The target is a phosphopantetheine-protein transferase from Eubacteriales, an enzyme of the family that equips carrier proteins with their phosphopantetheine arm. The site lies toward its C-terminal end and consists mainly of strands and their adjoining loops.

Target sequence: MIKIYVEEFDLAEGENKHEREHQEGELLLRKGLKEDYGIEYGDGIPVPVLKGRHGKPQLKDYPHIYHNISHTEGLAACALGDVPVGIDVELIRPFSEKIIRKVMSDQEKEQYGKLKGEERTAFFFKIWTLKESYVKAAGWGITIPLTDFSFHLEPVGVTCSVPGVQVVQYCVKKRYILSICSFEQTEITISV

The binder is a nanobody of 118 residues, which starts as: QVQLQESGGGLVQAGGSLRLSCAASAATSRFLQYGWYRQAPGKERAAAAAASIDGYIYAADSVKGRFTISRDNAKNTVYLQMNSLKPEDTAVYYCAAQRQAGPGKVYWGQGTQVTVSS

Predicted complex (target, then binder):
């Protein structure tokens, strides 16, 4: 079972963006630990984590509770579950096309090339967040090179050319793309 | 287990209208994405119209301006209003949905036949 917590937020004038995004992610992790597992940490006490070799934090006190946090300007998300999970969120914005050669398969590049304007930009972030969620879900595991497999975007749902890759994707307020990846066929609940 | 059931199909004259309905079984979770796919004789199943929970709308070029997708969250039901029907719209129409809570897969209905006569 995997539960997803999402929170929109506004930056106050003069507020540090990076610190606020980190704070919102921590709040979602605390909320999920309390609601799903009955685990509470005192106010002002950070949730203890161990940093992995790939930079993915793991809960120090609860090694069988998997989590992943992602944030972008104005949105934070946290995944919690009994199985490894990856989550990635992005604000749809201008981006450098140089990254495409490292991320997209030939099939995905072909689809990208047929699009223009806002649809083209949205397609990039749809693929990007799917690939990032996949990498995060794998954590310490072996991953297929990103250009060697494809996500197929449909008006309803997303499929992957690699068997056993479970993904869920949706847009928030037509501004954000959120992608979740797991390698287990398990229940995913999104608190929206 | 969620099951999707289509209704509202049938035979209609060209220029006519039909409204398809897709009801979810006893499951109560909302749909993240939902839509209607169709499979014409001798063709692959393709999306006709779809929507997301945040209000994004997709419509295939062949149906833009003629087909309208909507939903009723209280009834857990998705609708497709089809106007100005053409013989080329003849197909089996399938409801498809991805749920807010569930195993992350797309659920499919059994299909309903729409036949548009000249």
């Amino acid at each position: 079972m995997i539960k997803i917590y999402v929170e929109e937020f506004d930056l106050a004038e003069g507020e540090n963006k990076h610190e606020r995004e980190h704070q919102e992610g921590e709040l979602l992790l605390r909320k999920g630990l309390k609601e799903d597992y009955g685990i509470e940490y005192g106010d002002g006490i950070p949730v203890p984590v161990l940093k992995g070799r790939h930079g993915k934090p793991q809960l120090k006190d609860y090694p069988h509770i998997y989590h992943n946090i992602s944030h972008t300007e104005g949105l934070a998300a946290c995944a919690l579950g009994d199985v490894p999970v990856g989550i990635d969120v992005e604000l749809i914005r201008p981006f450098s096309e140089k990254i495409i050669r490292k991320v997209m398969s030939d099939q995905e590049k072909e689809q990208y090339g047929k699009l223009k304007g806002e649809e083209r930009t949205a397609f990039f972030f749809k693929i990007w967040t799917l690939k990032e969620s996949y990498v995060k879900a794998a954590g310490w595991g072996i991953t297929i090179p990103l250009t060697d497999f494809s996500f197929h975007l449909e008006p309803v749902g997303v499929t992957c050319s690699v068997p056993g890759v479970q993904v869920v994707q949706y847009c928030v307020k037509k501004r954000y793309i959120l992608s979740i990846c797991s390698f287990e066929q398990t229940e995913i609940t999104i608190s929206v | 287990q969620v099951q999707l059931q289509e209704s509202g199909g049938g035979l209609v004259q060209a220029g006519g209208s039909l409204r398809l309905s897709c009801a979810a079984s006893a499951a109560t979770s909302r749909f993240l994405q939902y839509g209607w796919y169709r499979q014409a004789p001798g063709k692959e199943r393709a999306a006709a119209a779809a929507a997301s929970i945040d209000g994004y709308i997709y419509a295939a070029d062949s149906v833009k301006g003629r087909f309208t997708i909507s939903r009723d969250n209280a009834k857990n039901t998705v609708y497709l209003q089809m106007n100005s029907l053409k013989p080329e719209d003849t197909a089996v129409y399938y409801c498809a949905a991805q749920r807010q809570a569930g195993p992350g897969k797309v659920y499919w209905g059994q299909g309903t036949q729409v036949t548009v006569s000249s």

Numbering is sequential along each chain and follows no antibody scheme. All structures and binding effects described here are computed rather than measured. Every mutation is in the binder, and each mutant is compared with the parent sequence, meaning the best design so far.

The binder with G55L is predicted to fall far short of the parent sequence. G55, in CDR2, only grazes target K174, and the leucine mutant has no reliable docked arrangement. Leucine may need more room than is available, or disfavor a backbone turn that glycine permits.

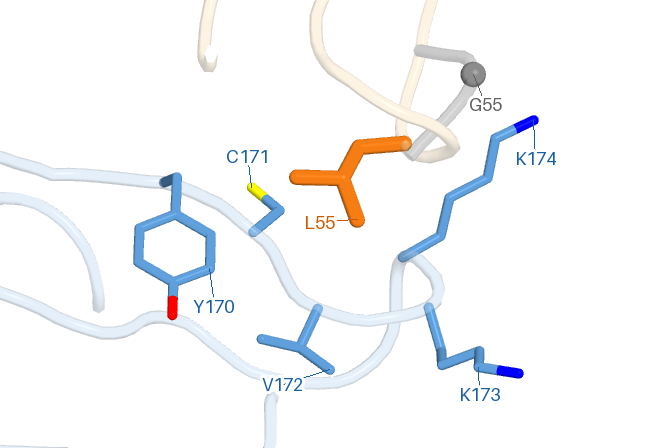
G55L overlaid on the parent pose near target Y170 to K174, with the old residue gray, the new one orange and the target blue. In every panel, a dashed line is a polar contact in that particular model; a bond that most other predictions lack is treated as absent in the text.

With A96L in place, the binder is expected to underperform the parent sequence by a wide margin. A96, at the base of CDR3, rests its methyl group against target V156. Leucine is also nonpolar, yet the mutant cannot be placed with confidence, which suggests a limit on size.

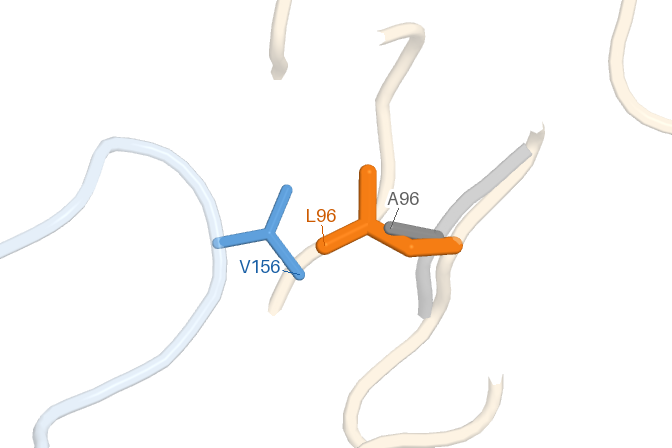
A96L overlaid on the parent pose beside target V156.

For G104E, predicted binding is sharply down. G104 in CDR3 skims target Q166, V167 and V168, while the mutant's placement is uncertain. Glutamate would bring bulk and a charge that needs hydration close to this strand, and either could be costly.

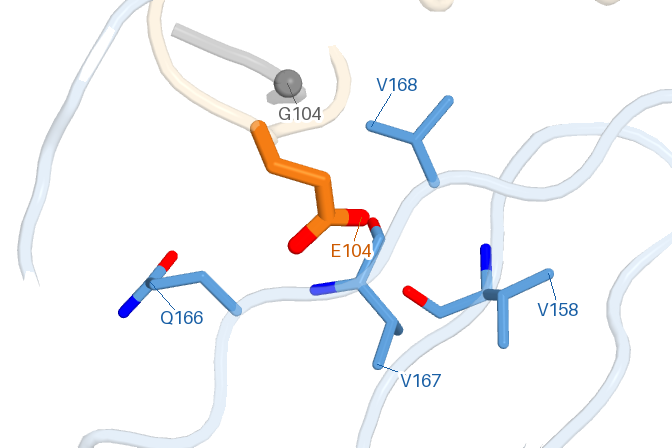
G104E with target V158, Q166, V167 and V168.

The binder with V106W is computed to bind far less well than the parent sequence. V106 in CDR3 makes a compact nonpolar contact with target V156. No dependable pose emerges with tryptophan, whose rigid double ring is probably too large.

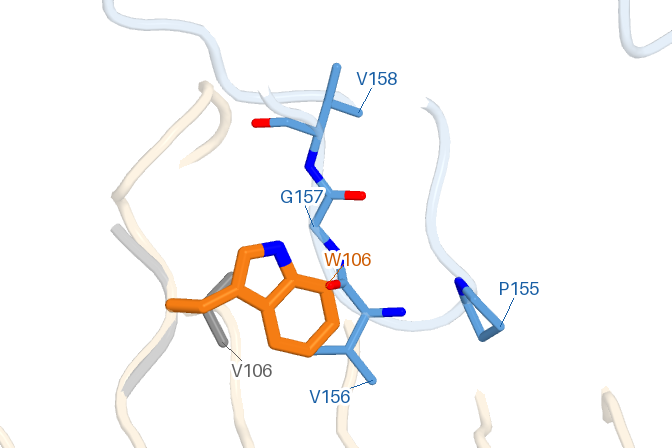
V106W overlaid on the parent pose near target P155 to V158.

With A101S in place, the binder is predicted to outperform the parent sequence. A101 in CDR3 lies against target T189, and serine keeps that contact while adding a hydrogen bond to it. Giving the threonine a polar partner for little extra volume is the likely benefit. A101S is carried forward.

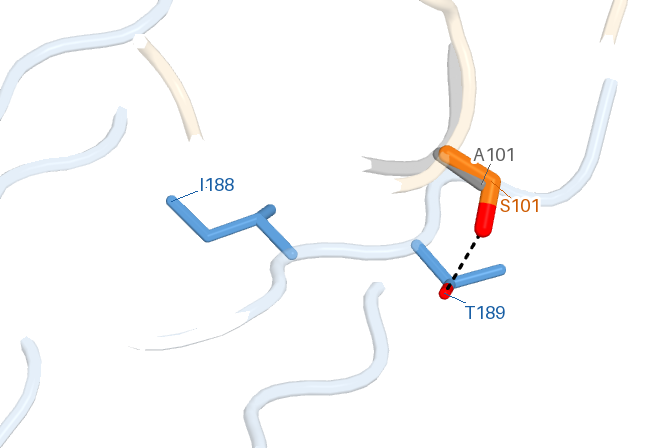
A101S beside target I188 and T189.

For G102N, modelled binding is down. G102 in CDR3 forms a main-chain hydrogen bond with the backbone of target I188, which asparagine merely brushes. Binder P103 gains packing on target V168 and I188, but binder L32 leaves target Y170, binder D54 leaves target C171, and the serine's new hydrogen bond disappears. Glycine seems to allow the loop shape needed for backbone pairing.

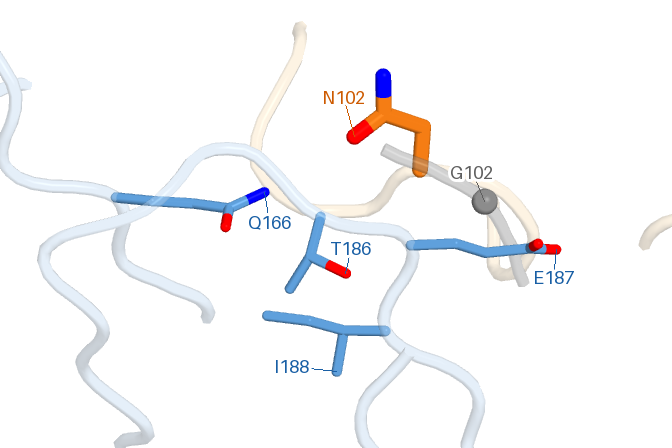
G102N with target Q166, T186, E187 and I188.

The binder with Q33L trails far behind the parent sequence in predicted binding. Q33 in CDR1 both lies against target V156 and hydrogen-bonds to the backbone of target G157. Leucine could supply packing but not that bond, which may be why the mutant finds no convincing pose.

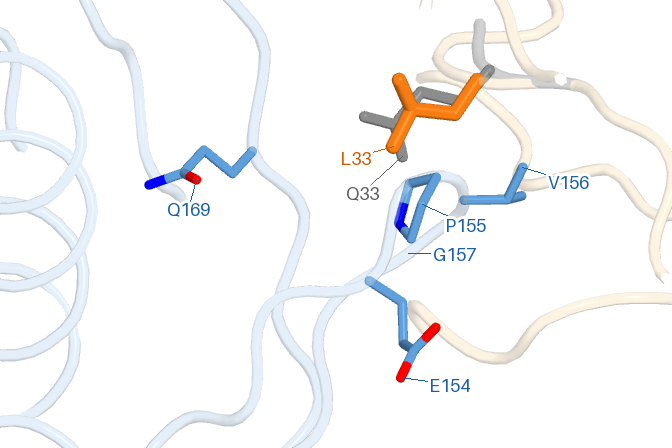
Q33L overlaid on the parent pose near target V156, G157 and Q169.

With Y58D in place, the binder is expected to do much worse than the parent sequence. Y58 in CDR2 sits against target P155, a familiar pairing of an aromatic ring with proline. Aspartate replaces that broad face with a small charged group, and the docking becomes uncertain.

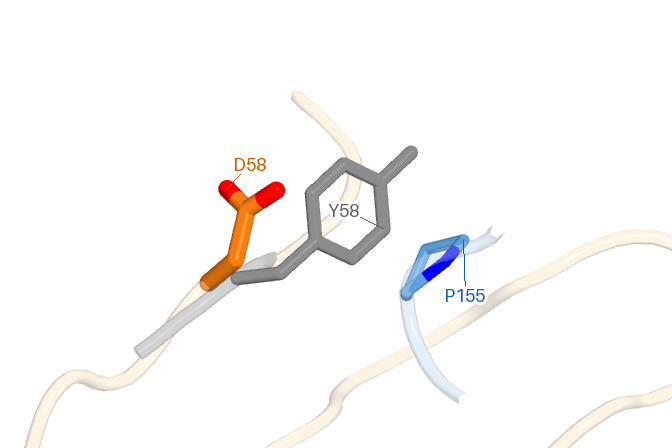
Y58D overlaid on the parent pose beside target P155.

For D54K, computed binding is steeply down. D54 in CDR2 contacts target C171, whereas the longer, positive lysine lies against target V172 and V192. Binder L32 and I53 gain packing, but binder Q33 trades its hydrogen bond to the target backbone at G157 for one at Q169, and binder A96 loses target V156. The new contacts apparently do not repay the disturbance.

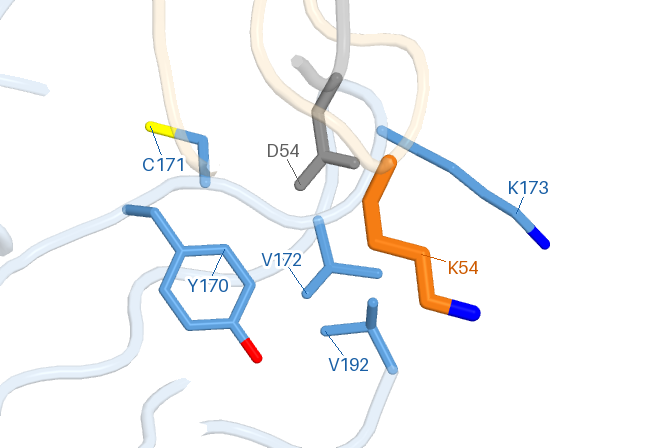
D54K with target Y170 to K173 and V192.

The binder with Y58N is predicted to be far weaker than the parent sequence. Asparagine keeps no stable contact with the target. Binder Q33 again switches backbone partners, and binder D54 and A96 lose their packing, although binder L32 and Q33 gain some. Since a neutral replacement also fares poorly, the missing ring is a likelier cause than charge alone.

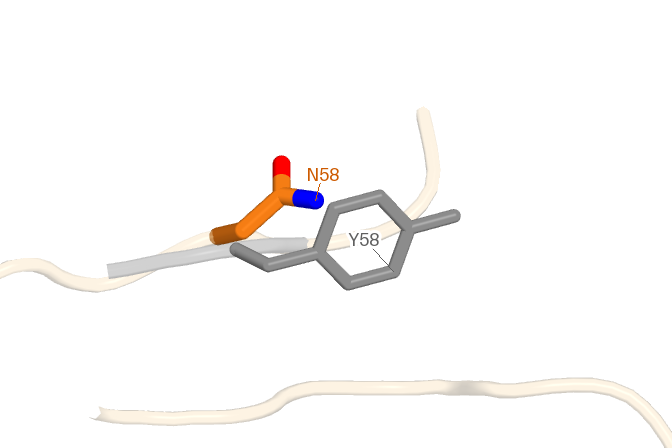
Y58N, with the parent binder overlaid on the mutant's pose.

With Q33Y in place, modelled binding falls well below that of the parent sequence, and no trustworthy pose results. Tyrosine can form hydrogen bonds, but its hydroxyl sits at the far end of a rigid ring. Together with Q33L, this suggests that glutamine's flexible amide is what suits target V156 and the G157 backbone.

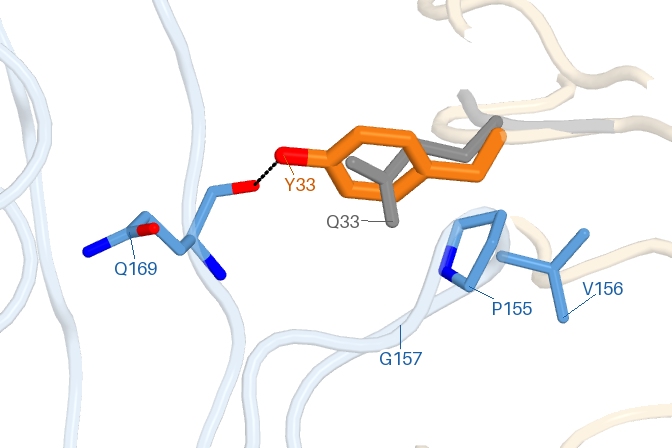
Q33Y with target P155, V156, G157 and Q169.

For G35N, predicted binding is greatly reduced. G35 in CDR1 makes only glancing contact with target V156, and the mutant's position is unresolved. An added polar side chain may intrude on the space that receives the valine.

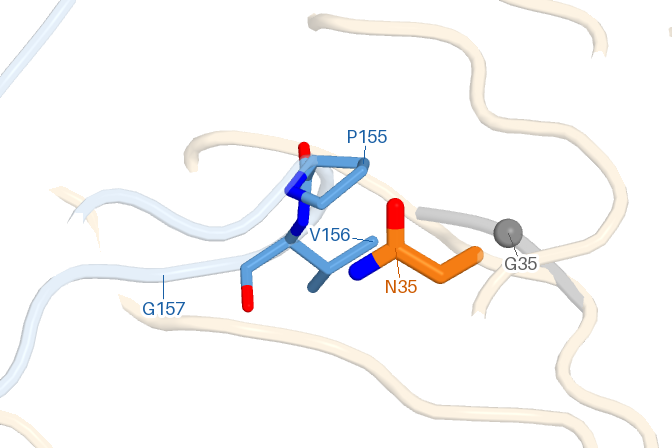
G35N overlaid on the parent pose near target P155, V156 and G157.

The binder with R99T is predicted to outbind the parent sequence. Neither residue at this CDR3 position holds a lasting contact with the target, so direct contacts do not explain the gain. Elsewhere, binder L32 settles against target I190 and binder D54 against target K174, while the side chain of binder Q100 loses its hydrogen bond to the target I190 backbone. An indirect effect on loop shape is possible. R99T joins A101S in the parent sequence.

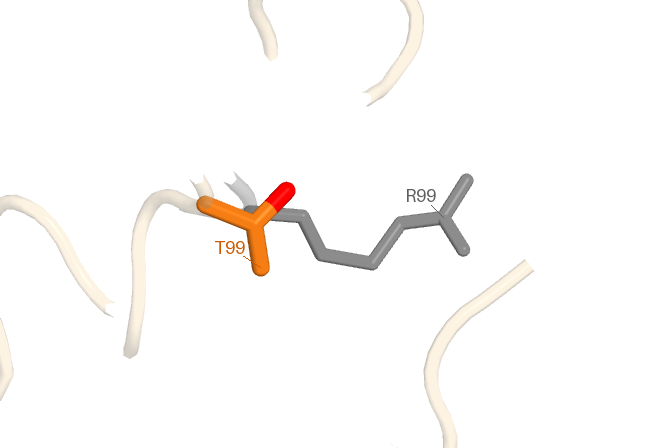
R99T, with no target residue near enough to be drawn.

With G102N in place on this new background, the binder is expected to underperform the parent sequence severely. Backbone pairing with target I188 is again lost, and now so is the pairing of binder Q100 with target I190. Binder L32 and D54 also give up contacts. Added packing by binder P103 on target V168, I188 and I190 appears a poor substitute.

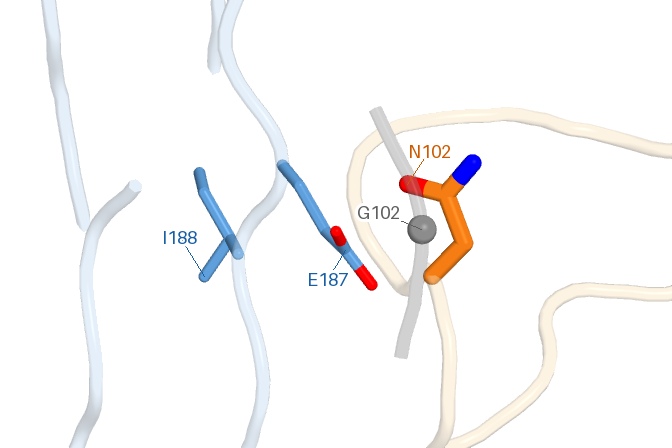
G102N beside target E187 and I188.

For D54N, computed binding is far lower. The parent's aspartate lies against target C171 and K174 and hydrogen-bonds to the K174 backbone. Asparagine instead touches target Y170 and V172 and bonds to the C171 backbone, while binder Q100 regains its side-chain bond. As the two residues are nearly equal in size, the carboxylate seems important, perhaps because of the nearby target lysines.

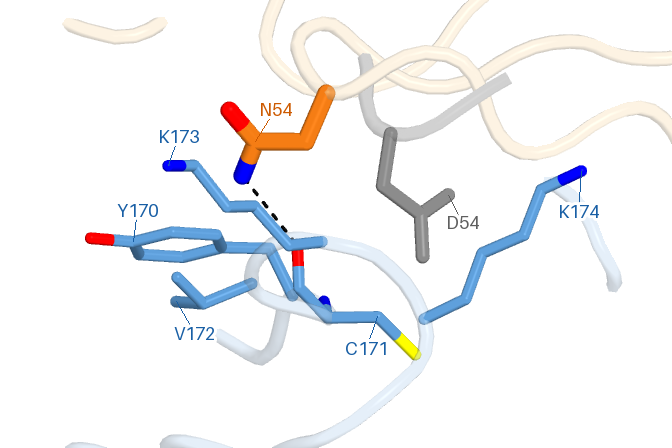
D54N with target Y170 to K174.

The binder with D54E is predicted to underperform the parent sequence. Glutamate keeps the charge, but its contacts move to target V172 and the backbone of target K173. The loss is plain, though milder than those with asparagine and lysine, which suggests that both negative charge and short reach matter.

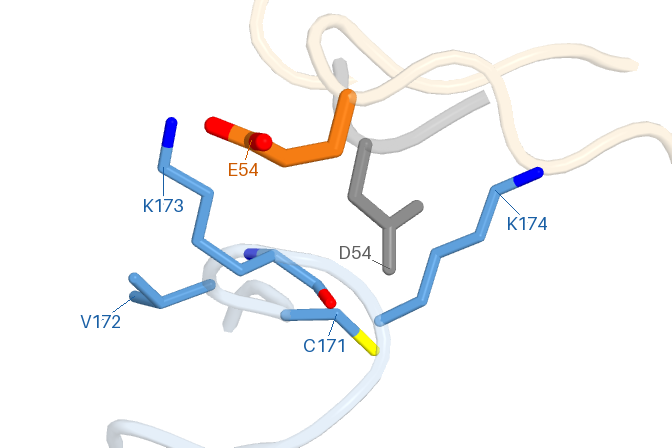
D54E with target C171 to K174.

With Y58D in place alongside R99T and A101S, the binder is modelled as far inferior to the parent sequence. Once more it lacks a credible pose. R99T does not appear to relieve the need for a ring against target P155.

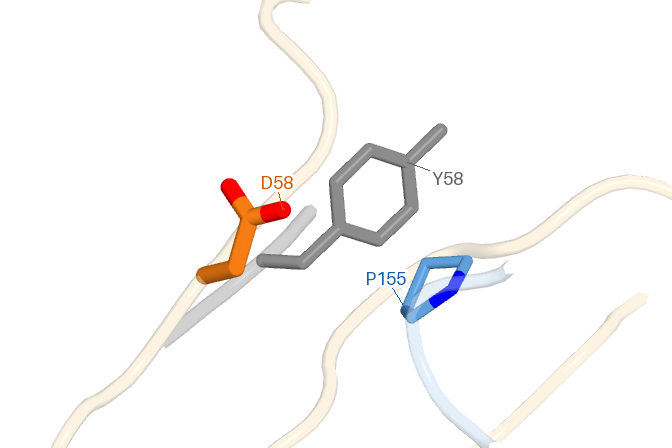
Y58D beside target P155.

For V106L, predicted binding is heavily down. Leucine preserves the nonpolar character of the valine that meets target V156, yet the mutant cannot be docked reliably. As with tryptophan, the cause may be excess reach or the loss of valine's branching next to the backbone.

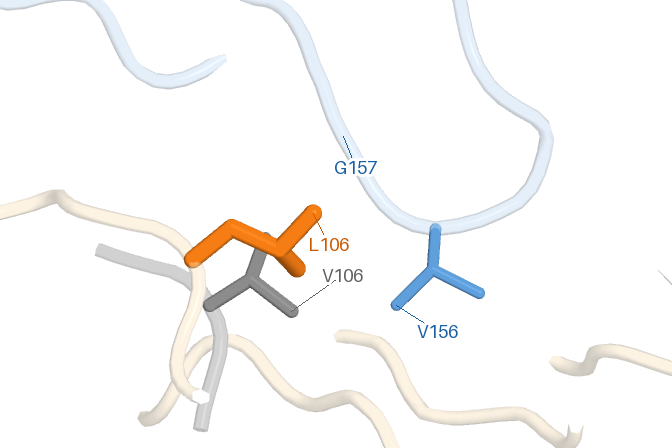
V106L with target V156 and G157.

The best design overall is R99T/A101S. It is predicted to bind far better than the starting nanobody, and its interface is modelled with confidence.

Its sequence is: QVQLQESGGGLVQAGGSLRLSCAASAATSRFLQYGWYRQAPGKERAAAAAASIDGYIYAADSVKGRFTISRDNAKNTVYLQMNSLKPEDTAVYYCAAQTQSGPGKVYWGQGTQVTVSS

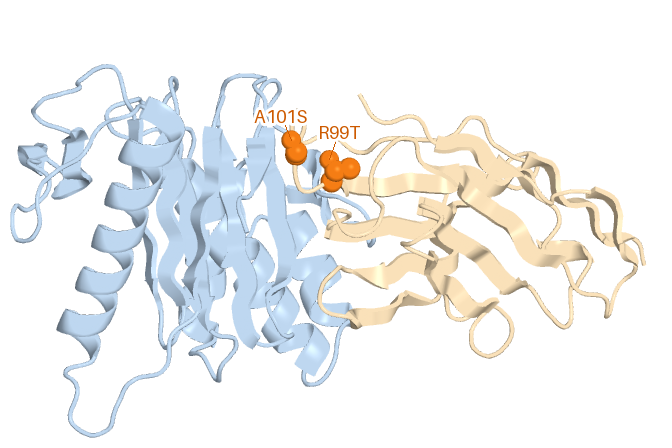
The final complex, with the target pale blue, the binder pale orange and the R99T/A101S side chains as orange spheres.

The predictions favor a close fit around the target loop from E154 to G157. Target P155 takes the aromatic ring of binder Y58, accompanied by binder A47 and A50. Target V156 takes the compact binder V106 and the flexible binder Q33, whose amide bonds to the target backbone at G157 and Q169. Framework Y37 of the binder also meets this valine and hydrogen-bonds to target E154, though no mutant tests its contribution.

Along target I188 to I190, the predictions favor backbone pairing through binder Q100 and G102, with a small hydroxyl side chain at binder position 101 for target T189. Nearby, binder L32 supplies nonpolar packing on target Y170 and I190, and a short acidic side chain at binder position 54 suits target C171 and K174. Threonine is preferred to arginine at binder position 99, without a direct contact to explain it.

The binder mutations to avoid are those that add side chains at glycines 35, 55, 102 and 104, enlarge A96 or V106, remove the ring of Y58, or alter the reach or polar group of Q33 or D54. In these models, a small residue that hardly touches the target is no sign of room to spare.